User: What is the target, and where does the binder sit on it?

Model: The target is GhoS from Herbaspirillum, the endoribonuclease antitoxin of a type V toxin-antitoxin system, or possibly one domain of it. The site spans parts of two helices, a strand and the adjoining loops.

User: These are the sequences, with a 71-residue minibinder as the starting design.

Target: MNESYLVRVELHDAQWSHYETLHQQMARAGFSRAIRGDDGNLYQLPDATYTVQDSPASLQTVQNAAEAAARATGRKYGLISSNFKSASWNGLPIVPRSQRAA

Starting binder: SPVDNSPRTRFQRRILREALADGDYEMAGFFADNLARRLRSPAARRALIEVLERHPDRPELAATLERLRAQ

Predicted starting complex, target first:
């Protein structure tokens, strides 16, 4: 059974460059900074908020992968991971389609 | 396909190999699923199947392996 997950990370005493590292490390681990809506569009999530959608992984595995990315920044951090069955949002910009599809 | 040889794909392959070598099958399953969604060429997908087939009784890998074989 596949689940979708949302992760939020806060780095403590961090500069912008630490968040750039976080983003890179989360992306390398397969996390996205966007959420796919029912209309097929990707919507950009708020800062330091990530998803992995329709994954066979458990919550614990998602948490472990996200923590490895956060640790790679070298900063102390707070982090929460949750599964979700539905999500709602307002005021999120649409991400342009992929390079290939745009 | 450029995606099949991108830095992110190479990183994910490396982490998958390390997780399998360490017996961390939950993490291996996470990255196997990531790779299965990213890889484009039949040869790259077949190579992934061969890696996963070395661990045939792991439930963490089974769904991904079934999906790859159905391709």
């Amino acid at each position: 059974m596949n689940e979708s997950y949302l992760v939020r990370v806060e780095l403590h005493d961090a500069q912008w460059s630490h968040y750039e590292t976080l983003h890179q490390q989360m992306a390398r681990a397969g996390f996205s900074r966007a959420i796919r809506g029912d209309d097929g569009n990707l919507y950009q999530l708020p800062d330091a908020t990530y998803t992995v959608q329709d994954s066979p992984a458990s919550l614990q595995t998602v948490q472990n992968a996200a923590e490895a990315a956060a640790r790679a920044t070298g900063r102390k951090y707070g982090l929460i991971s949750s599964n979700f069955k539905s999500a709602s949002w307002n005021g999120l910009p649409i991400v342009p389609r992929s390079q290939r599809a745009a | 396909s450029p995606v099949d040889n991108s830095p992110r794909t190479r990183f994910q392959r490396r982490i998958l190999r390390e997780a399998l070598a360490d017996g961390d099958y939950e993490m291996a399953g996470f990255f196997a699923d990531n790779l299965a969604r990213r890889l484009r060429s039949p040869a790259a997908r077949r190579a992934l199947i061969e890696v996963l087939e070395r661990h045939p009784d792991r439930p963490e890998l089974a769904a991904t392996l079934e999906r790859l074989r159905a391709q």

Each variant is made from the running best and compared with it. What kind of evidence is there?

Model: Every structure and outcome is computed, and none has been confirmed by experiment.

User: In binder helix 2, E26 packs against and hydrogen-bonds to target T61, while R37 hydrogen-bonds to the backbone of target D54. Is E26→N/R37→M likely to reinforce the interaction?

Model: No, it is likely to undermine it severely, and no reliable pose emerges. Asparagine may fall short of T61, and methionine cannot donate arginine's hydrogen bond, but either substitution could be responsible.

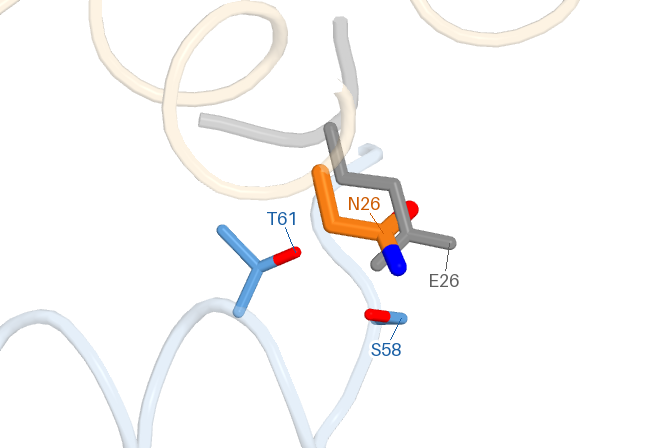
Binder E26→N near target S58 and T61, with the old side chain in gray, the new one in orange and target residues in blue. Each close-up shows one of several predicted models, with close polar atoms joined by dashes; the text follows the consensus of the predictions, so the two can differ.

User: R8, in binder helix 1, lies against target A27 and R28. Does R8→S leave the target bound more firmly?

Model: No, far less firmly in the prediction, with no dependable placement of the binder. Arginine's long hydrocarbon stem probably provides packing that little serine cannot.

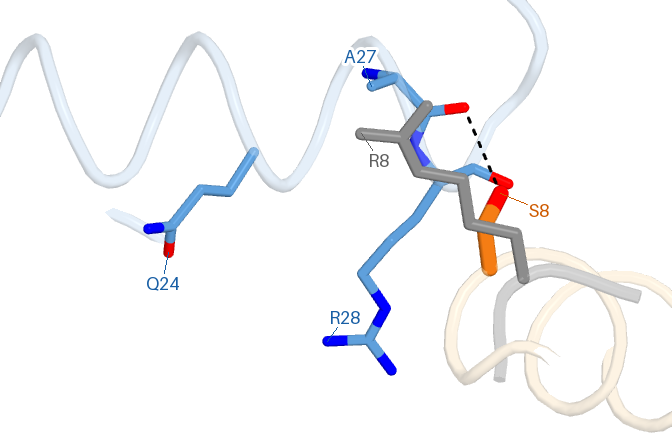
Binder R8→S with target Q24, A27 and R28.

User: Binder M27 rests on target T61, N64 and A65, and binder N34 grazes target A29 and G30. Is the binder worse after M27→A/N34→Q?

Model: Yes, it is predicted to bind much worse, and its position becomes uncertain. Alanine may leave a gap against the target helix, or the longer glutamine may crowd its neighbours.

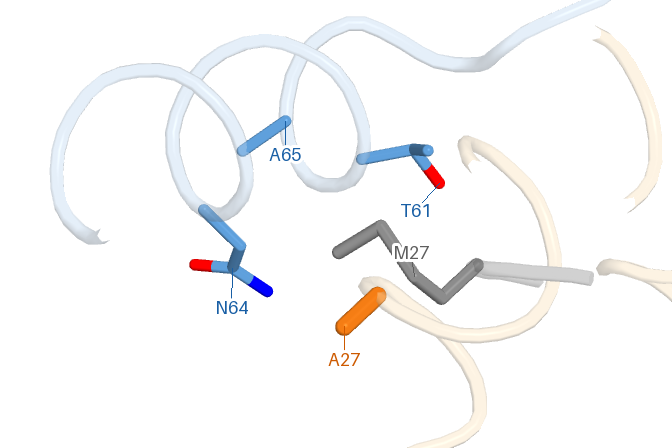
Binder M27→A with target T61, N64 and A65.

User: What about changing only binder R37, the hydrogen-bond donor to target D54's backbone? Is R37→Y a help, a hindrance or neither?

Model: A major predicted hindrance, leaving no convincing pose. A rigid ring presumably suits this acidic stretch of strand less well than a flexible, positively charged side chain.

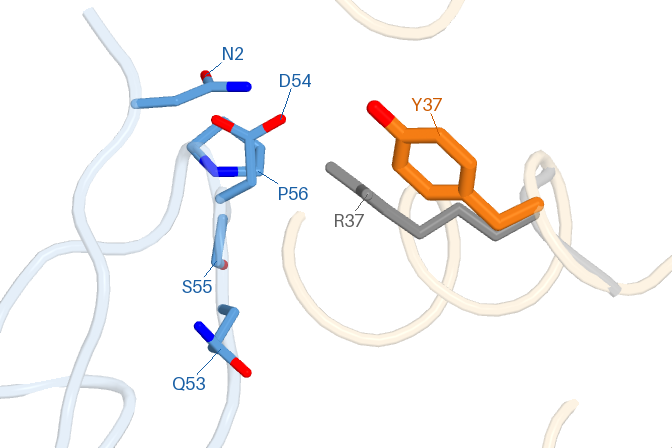
Binder R37→Y near target Q53, D54 and S55, with the variant overlaid on the earlier design's pose.

User: D33, in binder helix 2, packs against target P56. Predict the effect of D33→S on complex formation.

Model: Complex formation is predicted to be strongly disfavoured, and the binder finds no clear position. Serine may be too small to maintain the contact with the proline ring.

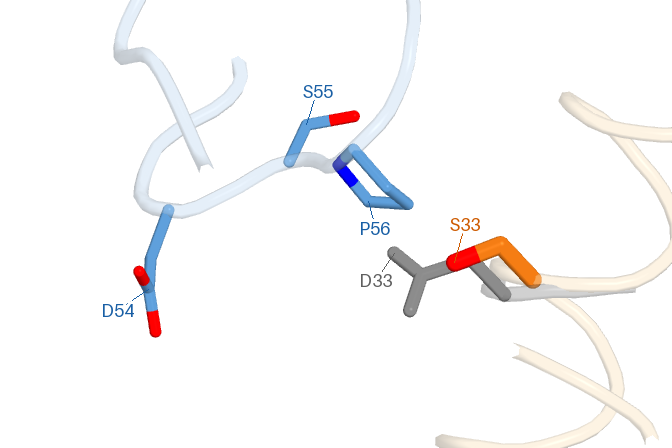
Binder D33→S with target D54, S55 and P56.

User: Binder N34 only brushes target A29 and G30, and R67, in binder helix 4, has no lasting target contact. Is N34→A/R67→W likely to reinforce the interaction?

Model: Yes, it is likely reinforced, and this variant becomes the running best. A34 keeps the same faint contacts and W67 makes no consistent ones, but binder F30 gains packing on target A29 and V62. Alanine is small and favours helices, so it may let helix 2 settle closer, though tryptophan's share cannot be separated out.

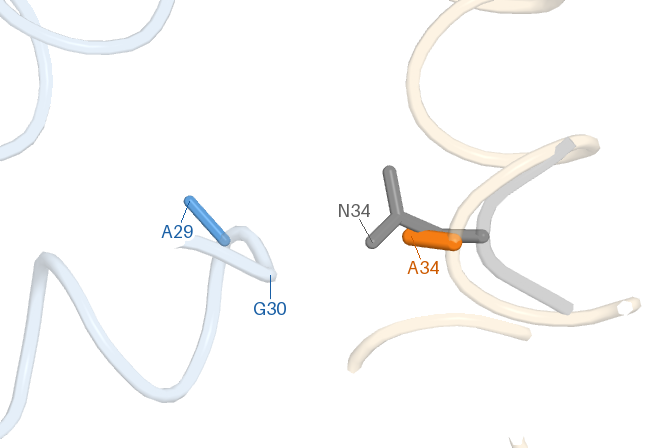
Binder N34→A with target A29 and G30.

User: Binder R8 packs against target A27 and R28, while binder R38 just reaches target A102. Is the target held more firmly with R8→I/R38→Y?

Model: No, the predicted hold is far weaker, with no trustworthy pose. Isoleucine, like serine, lacks arginine's reach and charge, which could explain it, but the tyrosine may also contribute.

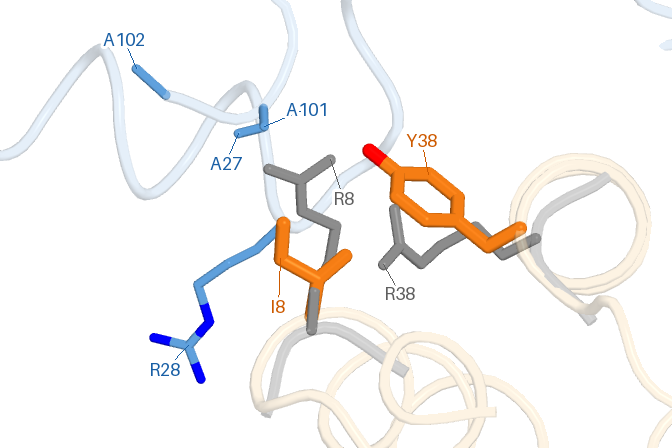
Binder R8→I/R38→Y with target A27, R28, A101 and A102.

User: F30, in binder helix 2, sits among target A29, F31, A57, T61, V62 and A65. Does F30→W make a worse binder?

Model: Yes, a much worse one by prediction, and the binding arrangement is unresolved. This mostly hydrophobic pocket seems to fit a phenyl ring closely, leaving too little room for tryptophan.

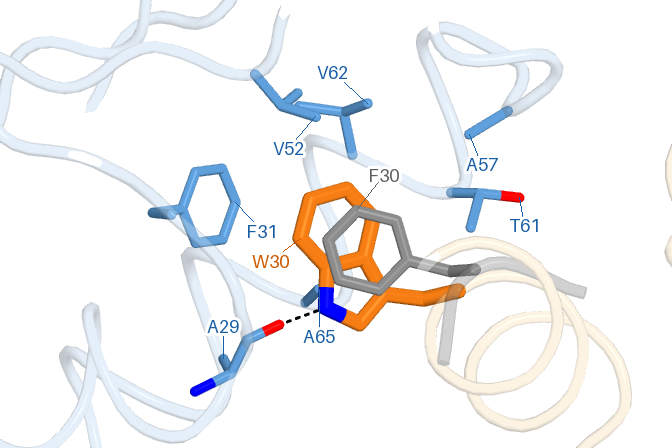
Binder F30→W with target A29, F31, V52, A57, T61, V62 and A65.

User: Binder Q12 hydrogen-bonds to the backbone of target R28, and binder T64 lightly touches target P56. What is the verdict on Q12→W/T64→L?

Model: A serious hindrance to predicted binding, without a credible pose. Tryptophan probably cannot reproduce the geometry of glutamine's hydrogen bond, although an effect of the leucine remains possible.

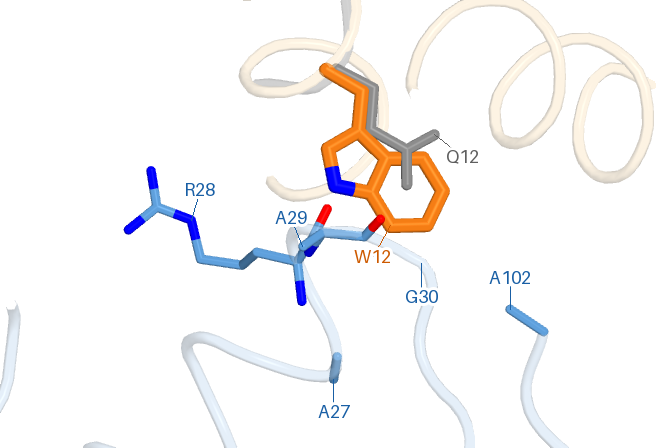
Binder Q12→W near target A27, R28 and A29, with the variant overlaid on the earlier design's pose.

User: Binder F30 fills that pocket, and binder R37 both packs against and hydrogen-bonds to target D54. How does F30→N/R37→F affect complex formation?

Model: It is predicted to be heavily disfavoured, and no pose stands out. Asparagine would put a small polar group in a greasy pocket, while phenylalanine at 37 resembles the tyrosine tried there. Either might be enough.

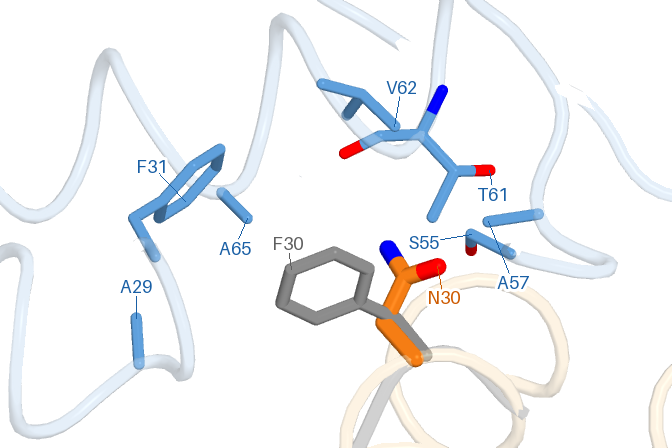
Binder F30→N near target A29, F31, T61 and V62, with the variant overlaid on the earlier design's pose.

User: Binder F11 leans on target R28, and binder F31 on target A29. Is F11→E/F31→H likely to strengthen the interaction?

Model: No, it is likely to weaken it greatly, leaving the binder's placement in doubt. Glutamate could in principle pair with R28, but both substitutions make nonpolar packing surfaces more polar, which is the probable cost.

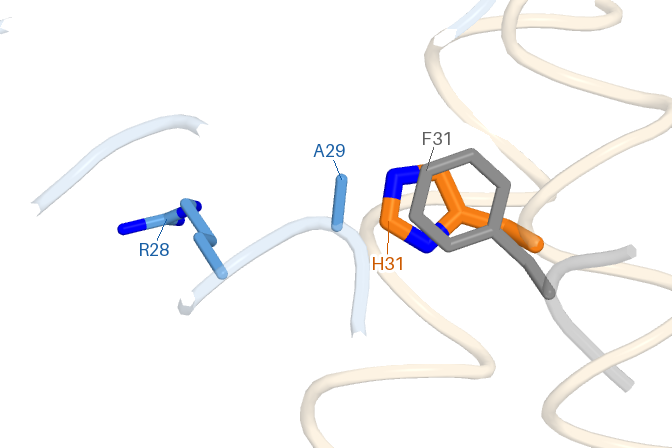
Binder F31→H with target R28 and A29.

User: In the running best, binder E26 packs against target T61, and binder D33 against target P56. Does E26→D/D33→H give a firmer hold?

Model: Yes, the target is predicted to be bound more firmly, making this the running best. D26 still rests on T61. H33 hydrogen-bonds to the backbone of target Q53 and D54 and packs along D54, S55 and P56. Binder F30 picks up target V52, while binder M27 loses target N64 and A65, and binder R37 loses its hydrogen bond to D54.

Histidine offers both a flat face and hydrogen-bonding nitrogens, and it removes a negative charge near D54. That makes it a plausible source of the gain, but neither substitution is tested alone.

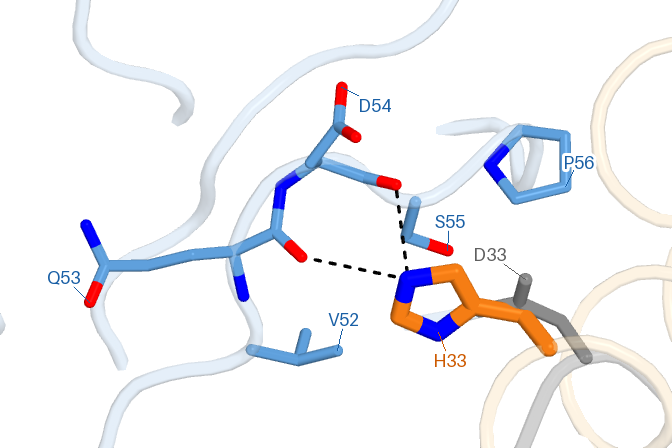
Binder D33→H with target V52, Q53, D54, S55 and P56.

User: Binder F11 packs against target R28, and binder E60 skims target P56. Is binding worse with F11→Y/E60→A?

Model: Yes, it is predicted to be far worse. Y11 still lies against R28, and A60 has no regular target contact. Such small contact changes do not explain so large a drop.

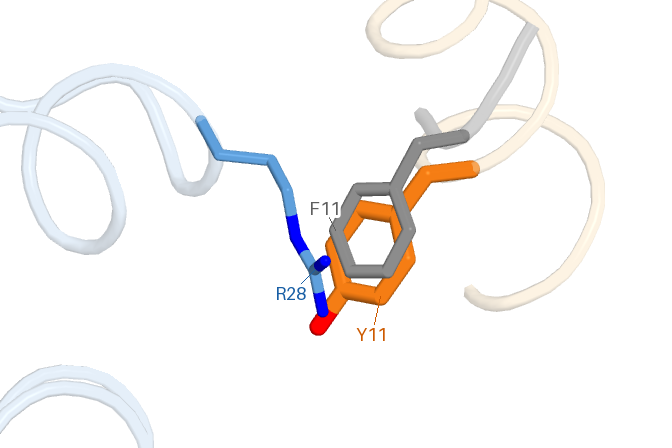
Binder F11→Y with target R28.

User: G29, in binder helix 2, makes only glancing contact with target P56. Does G29→Y help, hinder or do neither?

Model: It is expected to hinder binding badly, and the pose is no longer reliable. Glycine may be what lets the helix approach the target's loop, leaving no space for a bulky ring.

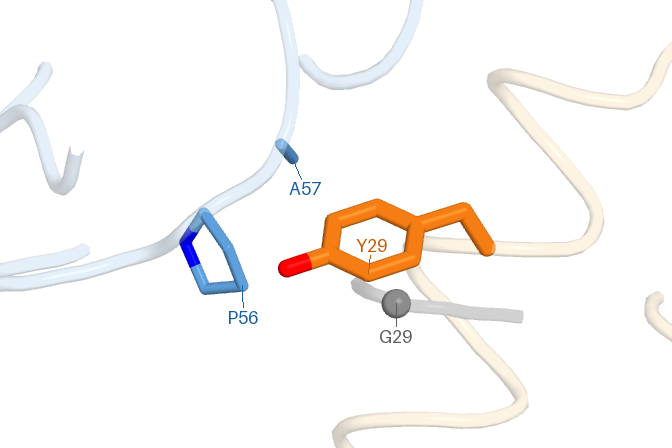
Binder G29→Y with target P56 and A57.

User: R40, in a binder loop, packs against A102, the target's C-terminal residue. What does R40→D do to complex formation?

Model: It is predicted to be disfavoured. D40 has no stable target contact, and binder H33 loses its hydrogen bond to target Q53. Binder R37 and W67 gain hydrogen bonds to the backbone of target Q53 and D54 respectively, and binder M27 regains target A65, but these do not compensate. A short acidic side chain may be ill suited to the negatively charged chain end.

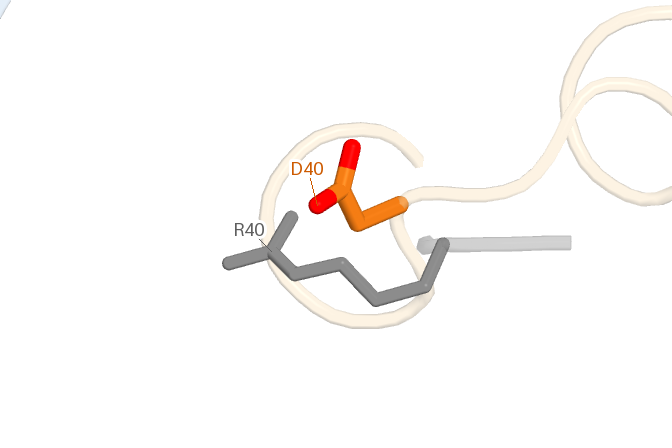
Binder R40→D, with the old binder overlaid on the new pose and no target residue close enough to draw.

User: Binder F30 now contacts target A29, F31, V52, A57, T61, V62 and A65. Is F30→V likely to reinforce the interaction?

Model: No, it is likely to undermine it sharply, with no well-defined pose. Valine is hydrophobic but probably too short to fill the pocket. Together with tryptophan, it suggests that size matters in both directions.

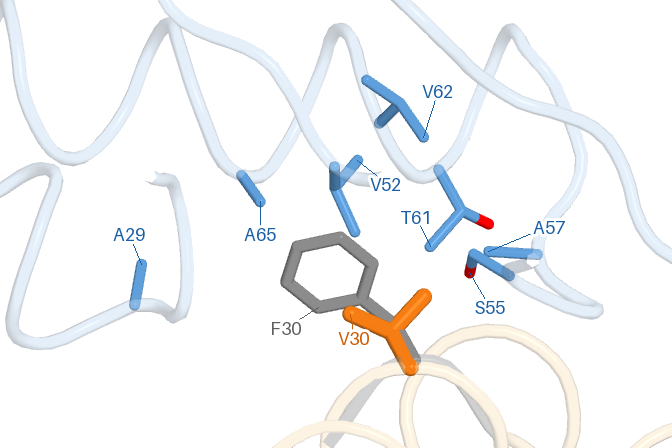
Binder F30→V near target A29, V52, A57, T61, V62 and A65, with the variant overlaid on the earlier design's pose.

User: I15, in binder helix 1, makes no consistent contact with the target. Is the target bound more firmly after I15→S?

Model: Yes, far more firmly in the prediction, so this becomes the running best. S15 makes no consistent contact either, yet binder D26 now packs against target S58 and hydrogen-bonds to both its side chain and its backbone. The effect appears indirect: a smaller residue may let the binder's helices shift, bringing D26 to that loop.

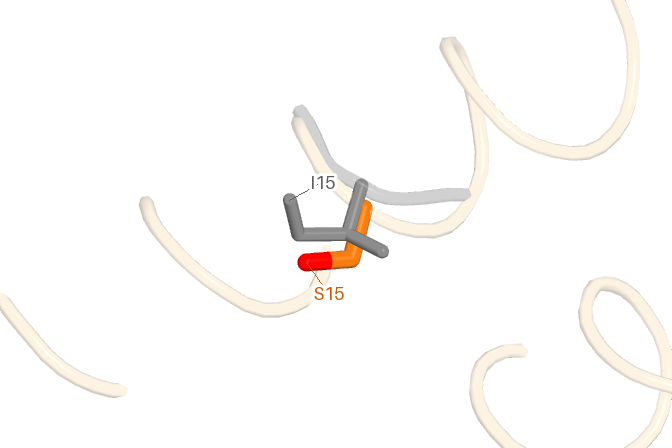
Binder I15→S, with no target residue close enough to draw.

User: Binder A34 sits at the edge of contact with target A29 and G30. Is the binder worse for A34→F?

Model: Yes, predicted binding is much worse. F34 packs against target G30 and V52, and binder M27 recovers target N64 and A65, but binder D26 loses all contact with target S58. The ring may act as a wedge that tilts helix 2, trading hydrogen bonds for less useful packing.

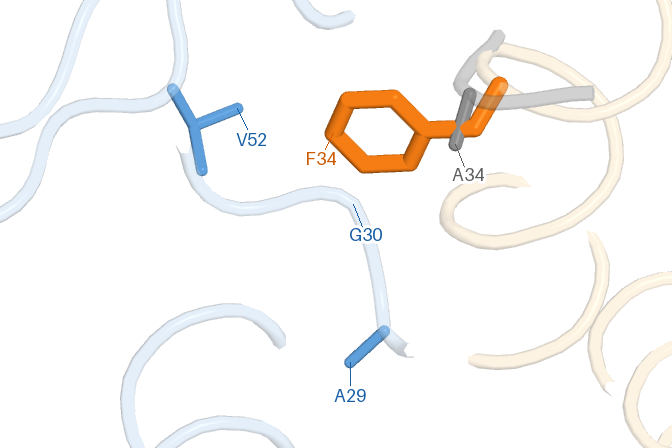
Binder A34→F with target A29, G30 and V52.

User: Which design is best overall?

Model: The one carrying I15→S/E26→D/D33→H/N34→A/R67→W. It is predicted to bind far better than the starting design, with a confidently modelled interface.

Its sequence is: SPVDNSPRTRFQRRSLREALADGDYDMAGFFAHALARRLRSPAARRALIEVLERHPDRPELAATLEWLRAQ

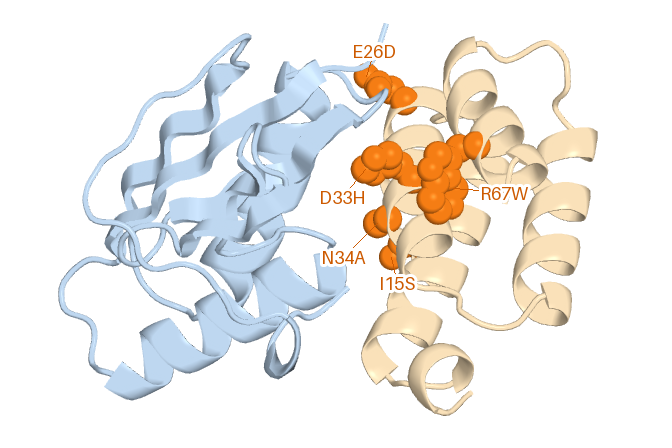
The whole final complex, with the target in pale blue, the binder in pale orange and side chains that differ from the start as orange spheres.

User: What does this target want from a binder?

Model: The predictions favour an interface centred on binder helix 2, with phenylalanine at 30 in the pocket lined by target F31, V52, A57, T61, V62 and A65. Polar contacts flank it: aspartate at binder 26 hydrogen-bonds to target S58 and T61, and histidine at binder 33 to the backbone of target Q53 and D54.

Binder helix 1 meets the region around target R28 through a long arginine at 8, a phenylalanine at 11 and a hydrogen-bonding glutamine at 12. Binder M27 and F31 add nonpolar packing on target T61 and A29. The evidence for keeping 11, 12, 27 and 31 is weaker, since they change only in paired substitutions.

The predictions also favour small residues at binder 15, 29 and 34, and keeping arginine at 37 and 40, although neither arginine is a main contact in the final model. They argue against resizing F30, shortening R8, and placing serine at 33, aspartate at 40 or aromatic rings at 29, 34 or 37.